The chemical problem at this site on a Caudoviricetes cytidine deaminase was to cover a partly greasy surface without stranding the polar groups around it. Small and hydrophobic residues on a target helix lay among lysines, arginine and histidines, beside strands bearing exposed aromatic rings.

The target sequence: MIKHKMVKPYMHAARGFAQLSHAERKKVGYVAITPQDIMIYSWNGRPSGDDNNCEIAVPRYDGHWGVQTGVNIVTHPECLHAERNIIAKAAREGISLKGATLVGTLSPCLECALQMHQVGVESVIYEEEYRLTDGIEYLRRKGIHCEKYEEE

The starting design, a helical minibinder: SDEEFDRLKEELFNFMISILDELAEEFADDDEDFKNAVKSFKEFIEDMFEVMKGEDDEEEFRRLVRAIAKEIRGFRRSIEERRRRRRRR

Modelled complex:
Amino acid sequence: MIKHKMVKPYMHAARGFAQLSHAERKKVGYVAITPQDIMIYSWNGRPSGDDNNCEIAVPRYDGHWGVQTGVNIVTHPECLHAERNIIAKAAREGISLKGATLVGTLSPCLECALQMHQVGVESVIYEEEYRLTDGIEYLRRKGIHCEKYEEE
Amino acid sequence: SDEEFDRLKEELFNFMISILDELAEEFADDDEDFKNAVKSFKEFIEDMFEVMKGEDDEEEFRRLVRAIAKEIRGFRRSIEERRRRRRRR
Repeated sequence: MIKHKMVKPYMHAARGFAQLSHAERKKVGYVAITPQDIMIYSWNGRPSGDDNNCEIAVPRYDGHWGVQTGVNIVTHPECLHAERNIIAKAAREGISLKGATLVGTLSPCLECALQMHQVGVESVIYEEEYRLTDGIEYLRRKGIHCEKYEEE
Repeated sequence: SDEEFDRLKEELFNFMISILDELAEEFADDDEDFKNAVKSFKEFIEDMFEVMKGEDDEEEFRRLVRAIAKEIRGFRRSIEERRRRRRRR
């Protein structure tokens, strides 16, 4: 777990990386700090080599008539969460996340929390709470420290 | 000496900020997201130097400086990659 005094600078770094996301609805940035002080960073986005659009229009239909009445703007299914991009980057670079602290702009969803547990993440610090809290609850059930960042 | 060490810290801070200013100029025609990212990264550098102000151990200070330099290079690479992907298709 990183020292308390380092949380503020790492949160600013996470905010900076969040701004590089092409997602229009929610920009998310994360940094992971290993016990060896290795820093890994990422943001939510589509895989390398792909188009970078993170939103798609999906036709909305009148169920009775089968007529398209509009579109719904939803997240592209290939848009990876920042946490998953960190885990993938760590694996690609041969860096263990065992004992790591993750600092991010949004709390993890359940799927990301499952992966954080499996790779040995020890602590997660987030700025904003995601609308679903099941990820936070899962991490806490597994004894992983999960804390909302309070400035001051 | 302590005076030389303090001068080194200030010189490194100014140098790192100047690198971020050069990045801002290089990508000035890009969208507001780049400007916000640079601003946030300047805050990261400022916060790191506040933490390092109390660091008297020159070896530990040098380790922190190398870590920050690595992050600046990573940030620049990320900006360049984002710019290249935006121009695709």

The binder met the site with its second and third helices. All structures and changes in binding described here came from computation, not experiment. Each variant was compared with the parent sequence, meaning the best design up to that point.

The first variant combined F75Y and I79H in the third helix, where both original residues rested against target L20. It ranked lower and could not be placed reliably on the target. Adding polar groups beside a leucine may have spoiled a hydrophobic contact.

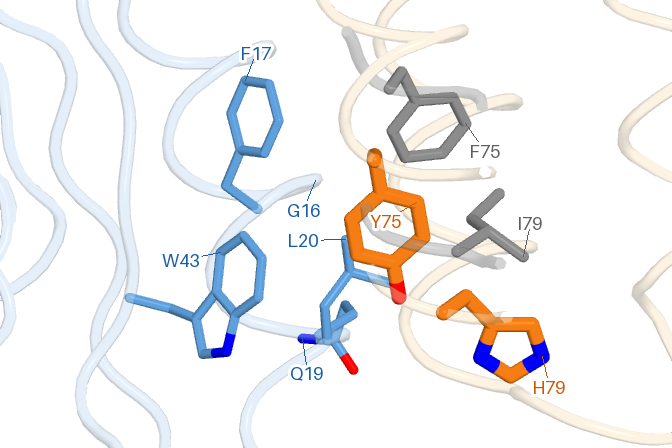
F75Y and I79H near target F17 and L20, with old side chains gray, new ones orange and target residues blue. Here and below, any dashes link polar atoms that lie close in one sampled model; the text follows the consensus of the predictions, so the two can differ.

E43T replaced a second-helix glutamate hydrogen-bonded to target H12, and G74W a third-helix glycine whose backbone bonded to target Y41. Computed binding went down sharply, leaving no dependable pose. Tryptophan may have been too bulky, though threonine also suits helices poorly.

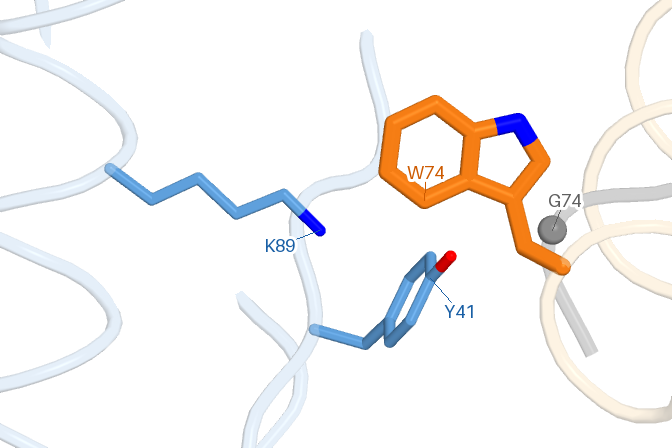
G74W near target Y41 and K89.

Next came F41L and E81L. Binder F41 lay against target A13 and F17, while binder E81 only grazed target S48. The pair ranked far worse, with no clear binding mode. Leucine perhaps could not fill the space left by the ring.

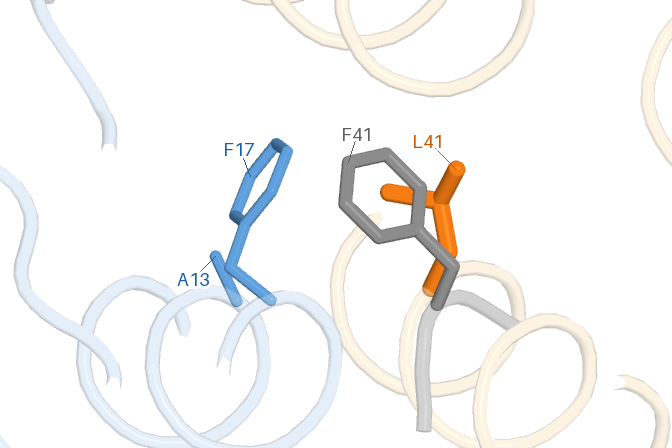
F41L near target A13 and F17.

S40Q altered a serine beside target R15, and R82K an arginine that touched target L20 and H22 and hydrogen-bonded to the L20 backbone. This variant ranked worse, and its placement was uncertain. Lysine kept the charge but may have missed that bond.

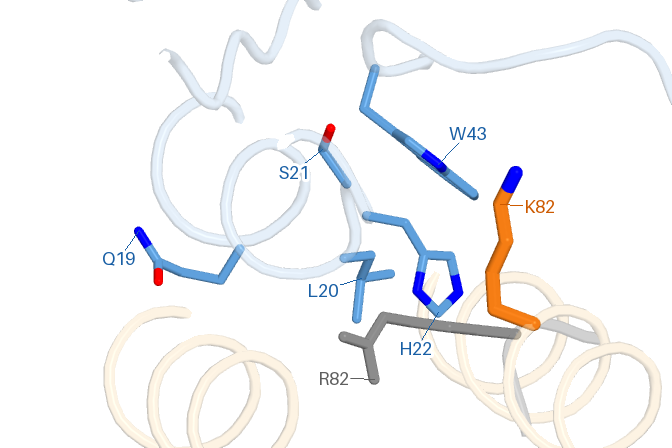
R82K near target L20, S21 and H22.

D33K reversed a charge paired with target K27, while S78E lengthened a serine touching target W43. Together they were predicted to be severely damaging. No reliable complex emerged, but repulsion between lysines and a carboxylate crowded against aromatic rings were both plausible causes.

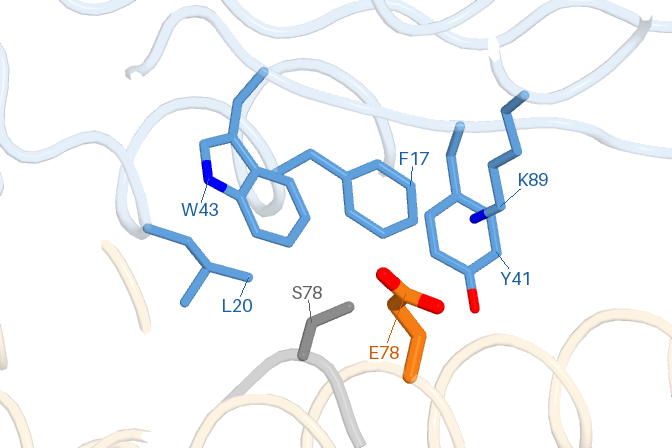
S78E near target F17, Y41 and W43.

E43L and S78Y changed the binder's partners for target H12 and W43, respectively. The variant ranked lower and had no convincing pose. Tyrosine may have needed more room than the serine's position offered.

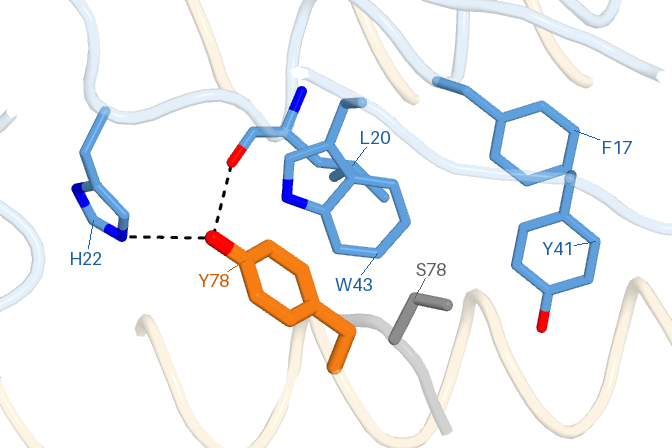
S78Y near target F17, Y41 and W43.

N36Q extended a residue beside target Q19, and F44E replaced a ring lying across target P9, H12 and A13. Predicted binding fell steeply, and the binder's position became doubtful. Putting a charge on that largely nonpolar patch seemed the likelier cause.

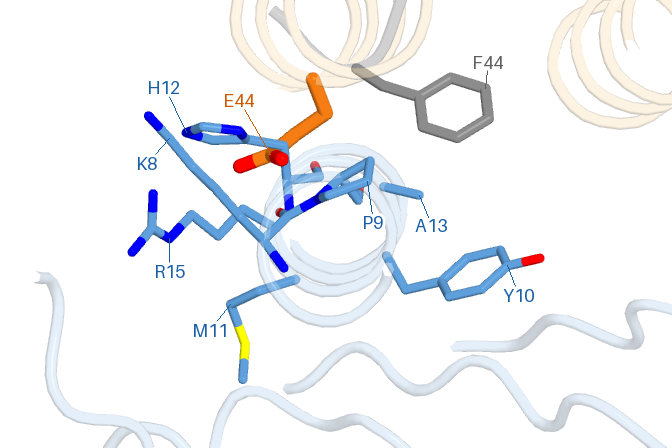
F44E near target P9, H12 and A13.

E43L returned alongside S40D, at the positions facing target H12 and R15, respectively. This combination ranked higher and became the parent sequence. Binder D40 touched target R15 and G16, and binder L43 lay against H12 without the former hydrogen bond. Binder G74 also lost its bond to target Y41. An acid near arginine may have helped, although no salt bridge appeared. The result also cast suspicion on S78Y in the earlier pairing.

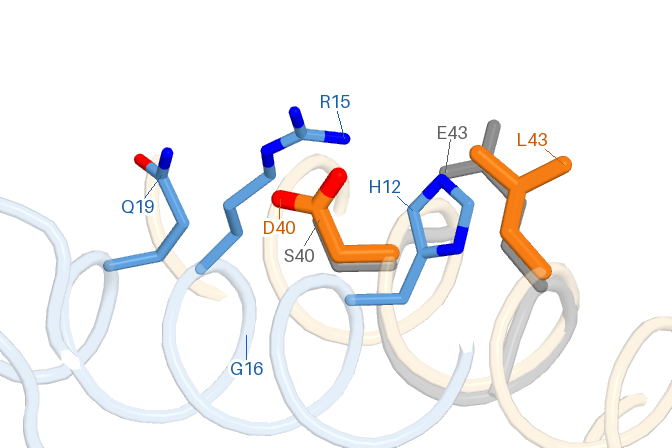
S40D and E43L near target H12, R15 and G16.

L64Y enlarged a residue touching target M6, and R88G removed a side chain that skimmed target N52. The pair was predicted to be tolerated, with no real gain, and was not kept. Binder Y64 retained M6 and hydrogen-bonded to target K5, while binder G88 made no lasting contact. Binder R82 gained a bond to the target S21 backbone, but binder F41 lost target A13, so the effects may have canceled.

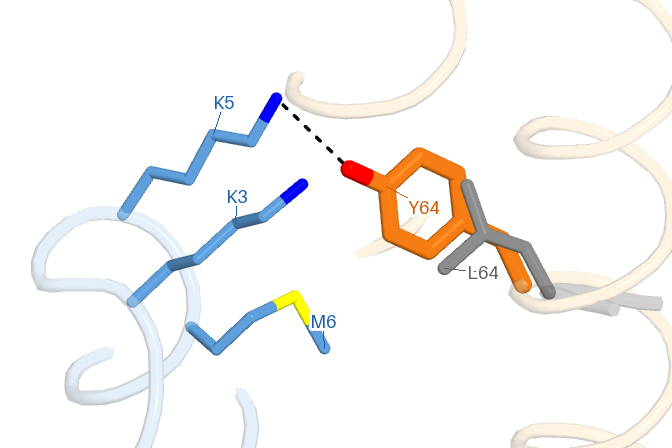
L64Y near target K3, K5 and M6.

D47A came alone. The second-helix aspartate had touched target K8 and P9, forming a salt bridge with K8 and a hydrogen bond with target H12. Computed binding went up, and the substitution was carried forward. Alanine still touched K8 and P9 but made neither bond, and binder F41 lost target A13. The contacts did not explain the gain; alanine may have stabilized the helix or been cheaper to bury.

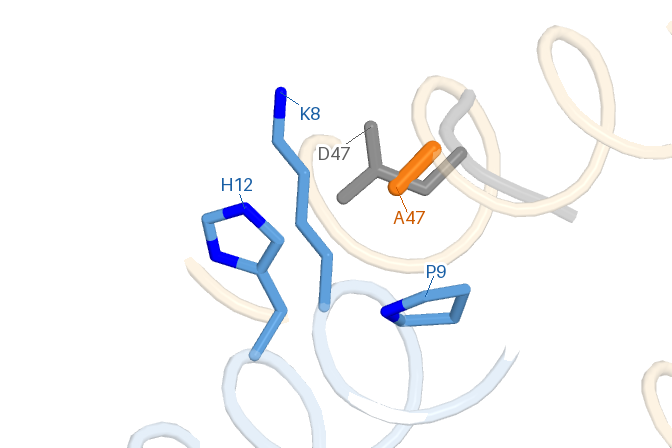
D47A near target K8, P9 and H12.

F41V shrank the ring then touching target G16 and F17, and M48L replaced a methionine against target M6 and P9. The variant ranked much lower, without a trustworthy pose. As with F41L, losing the ring was a plausible cause, though neither substitution was tested alone.

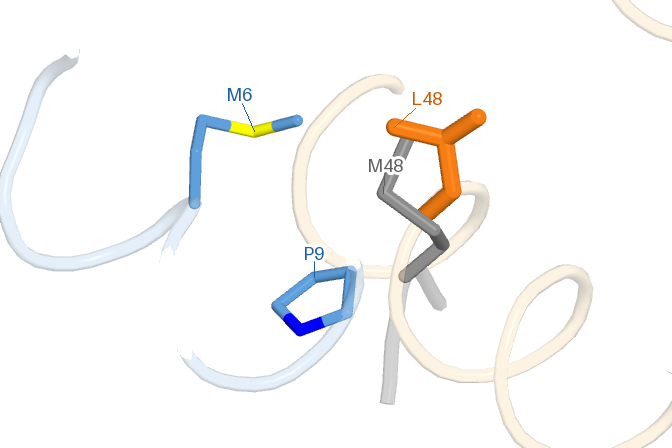
M48L near target M6 and P9.

N36K changed the neighbor of target Q19, and G74L added a side chain where glycine scarcely reached target F17 and Y41. They were predicted to be advantageous, and both were kept. Binder K36 stayed beside Q19, while binder L74 met target M39 and Y41, perhaps filling a gap too small for tryptophan. Elsewhere, binder D40 bonded to Q19, binder E60 paired with target K5, and target A13 contacted binder F41 in place of F44.

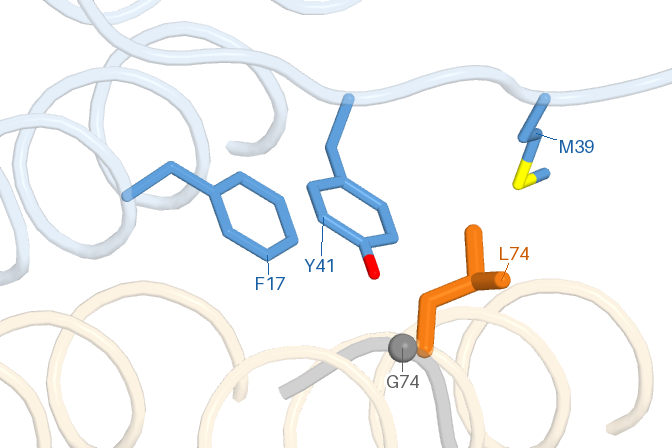
G74L near target F17, M39 and Y41.

A37R enlarged an alanine nestled against target G16, Q19 and L20, and E81P replaced a glutamate by then hydrogen-bonded to target Y41. The result ranked far worse and could not be positioned with confidence. Arginine probably lacked room, and proline could have disrupted the third helix.

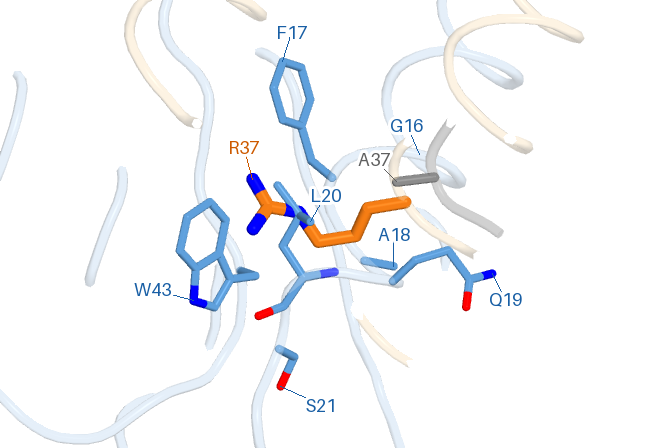
A37R near target G16, Q19 and L20.

R82H and R85E replaced two third-helix arginines, the first against target L20 and H22, the second only brushing the target loop around S48 and N52. This variant ranked better and became the parent sequence. Binder H82 kept the bond to the L20 backbone and added hydrogen bonds to H22 and contact with target W43. Binder E85 touched H22, bonded to W43 and made a backbone hydrogen bond with N52, while binder R77 reached target Y41. The richer polar network probably helped, though the credit could not be divided.

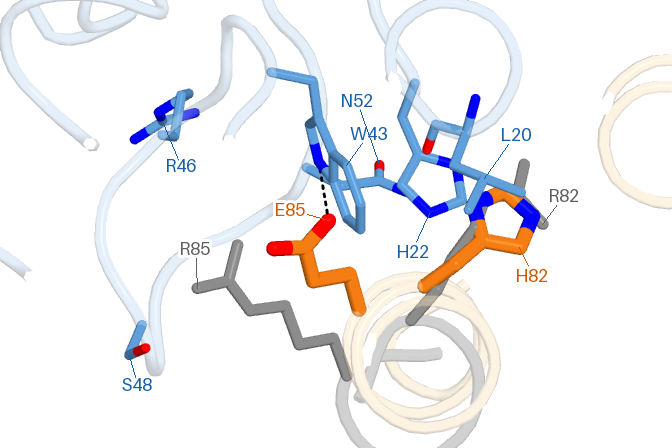
R82H and R85E near target L20, H22, W43 and N52.

A37G and L43G stripped the second-helix side chains touching target G16 and L20, and target H12, respectively. Computed binding dropped a long way. The binder adopted a different pose, with its G37 just reaching target M6 and its G43 making no persistent contact. The glycines likely removed packing and loosened the helix.

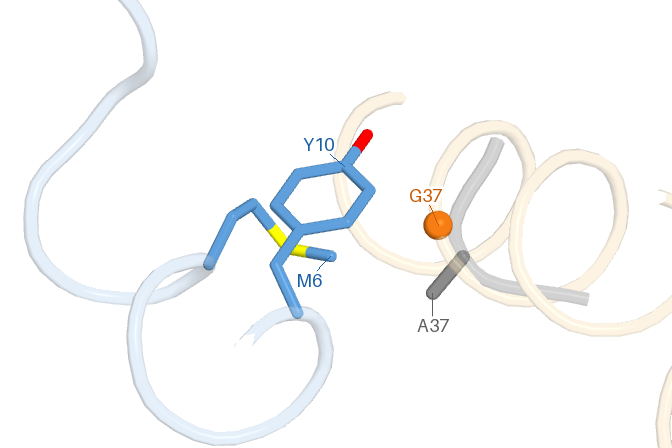
A37G with target M6 and Y10.

F34A trimmed a ring that by then hardly met target L20, and S78G removed a side chain against target F17, Y41 and W43. The variant ranked higher, and both substitutions stayed. Binder A34 remained marginal, and binder G78 formed a backbone hydrogen bond with target Y41. Binder F75 gained target A13 and F17, and binder I79 gained L20, although binder E85 lost its bond to W43. Glycine may have let the helix settle closer, consistent with the lower ranks of variants carrying glutamate or tyrosine there.

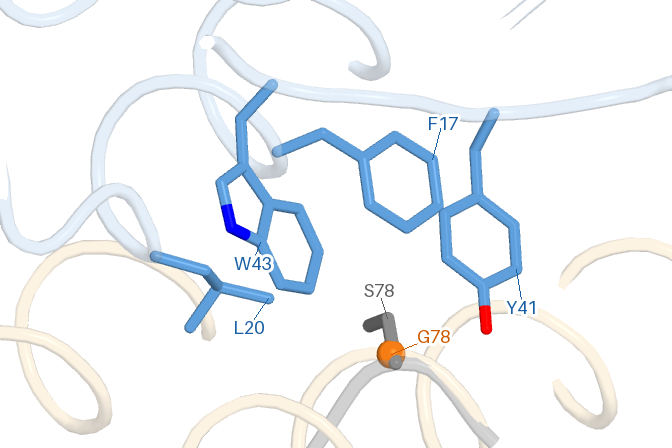
S78G near target F17, Y41 and W43.

That variant was the best overall, ranking far above the start with a confidently predicted interface.

Its sequence: SDEEFDRLKEELFNFMISILDELAEEFADDDEDAKKAVKDFKLFIEAMFEVMKGEDDEEEFRRLVRAIAKEIRLFRRGIEEHRRERRRR

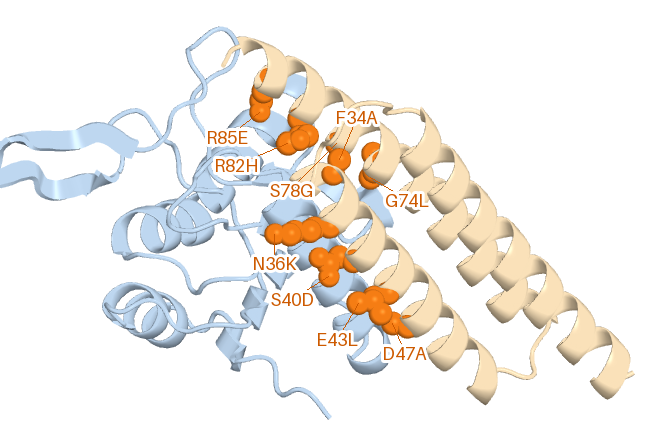
The final complex, with the target pale blue, the binder pale orange and side chains differing from the start as orange spheres.

The predictions favored a hydrophobic center, with binder F41, F44, M48, F75 and I79 covering the target surface from M6 to L20, and binder L74 against target M39 and Y41. They favored small residues at close approaches: alanine at binder 37 and 47, and glycine at 78. Toward the edges, they favored binder D40 near target R15 and Q19, L43 against target H12, and H82 and E85 around target H22, while binder D33 and E60 paired with target K27 and K5.

Variants fared poorly in the predictions when they shrank binder F41, added polarity at binder 44, 75 or 79, put large side chains at 37 or 78, or introduced tryptophan at 74, proline at 81 or glycines at both 37 and 43. These warnings all came from paired substitutions, so individual blame remained an inference. Only D47A was isolated, and it showed that even a salt bridge could be given up with a gain in predicted binding.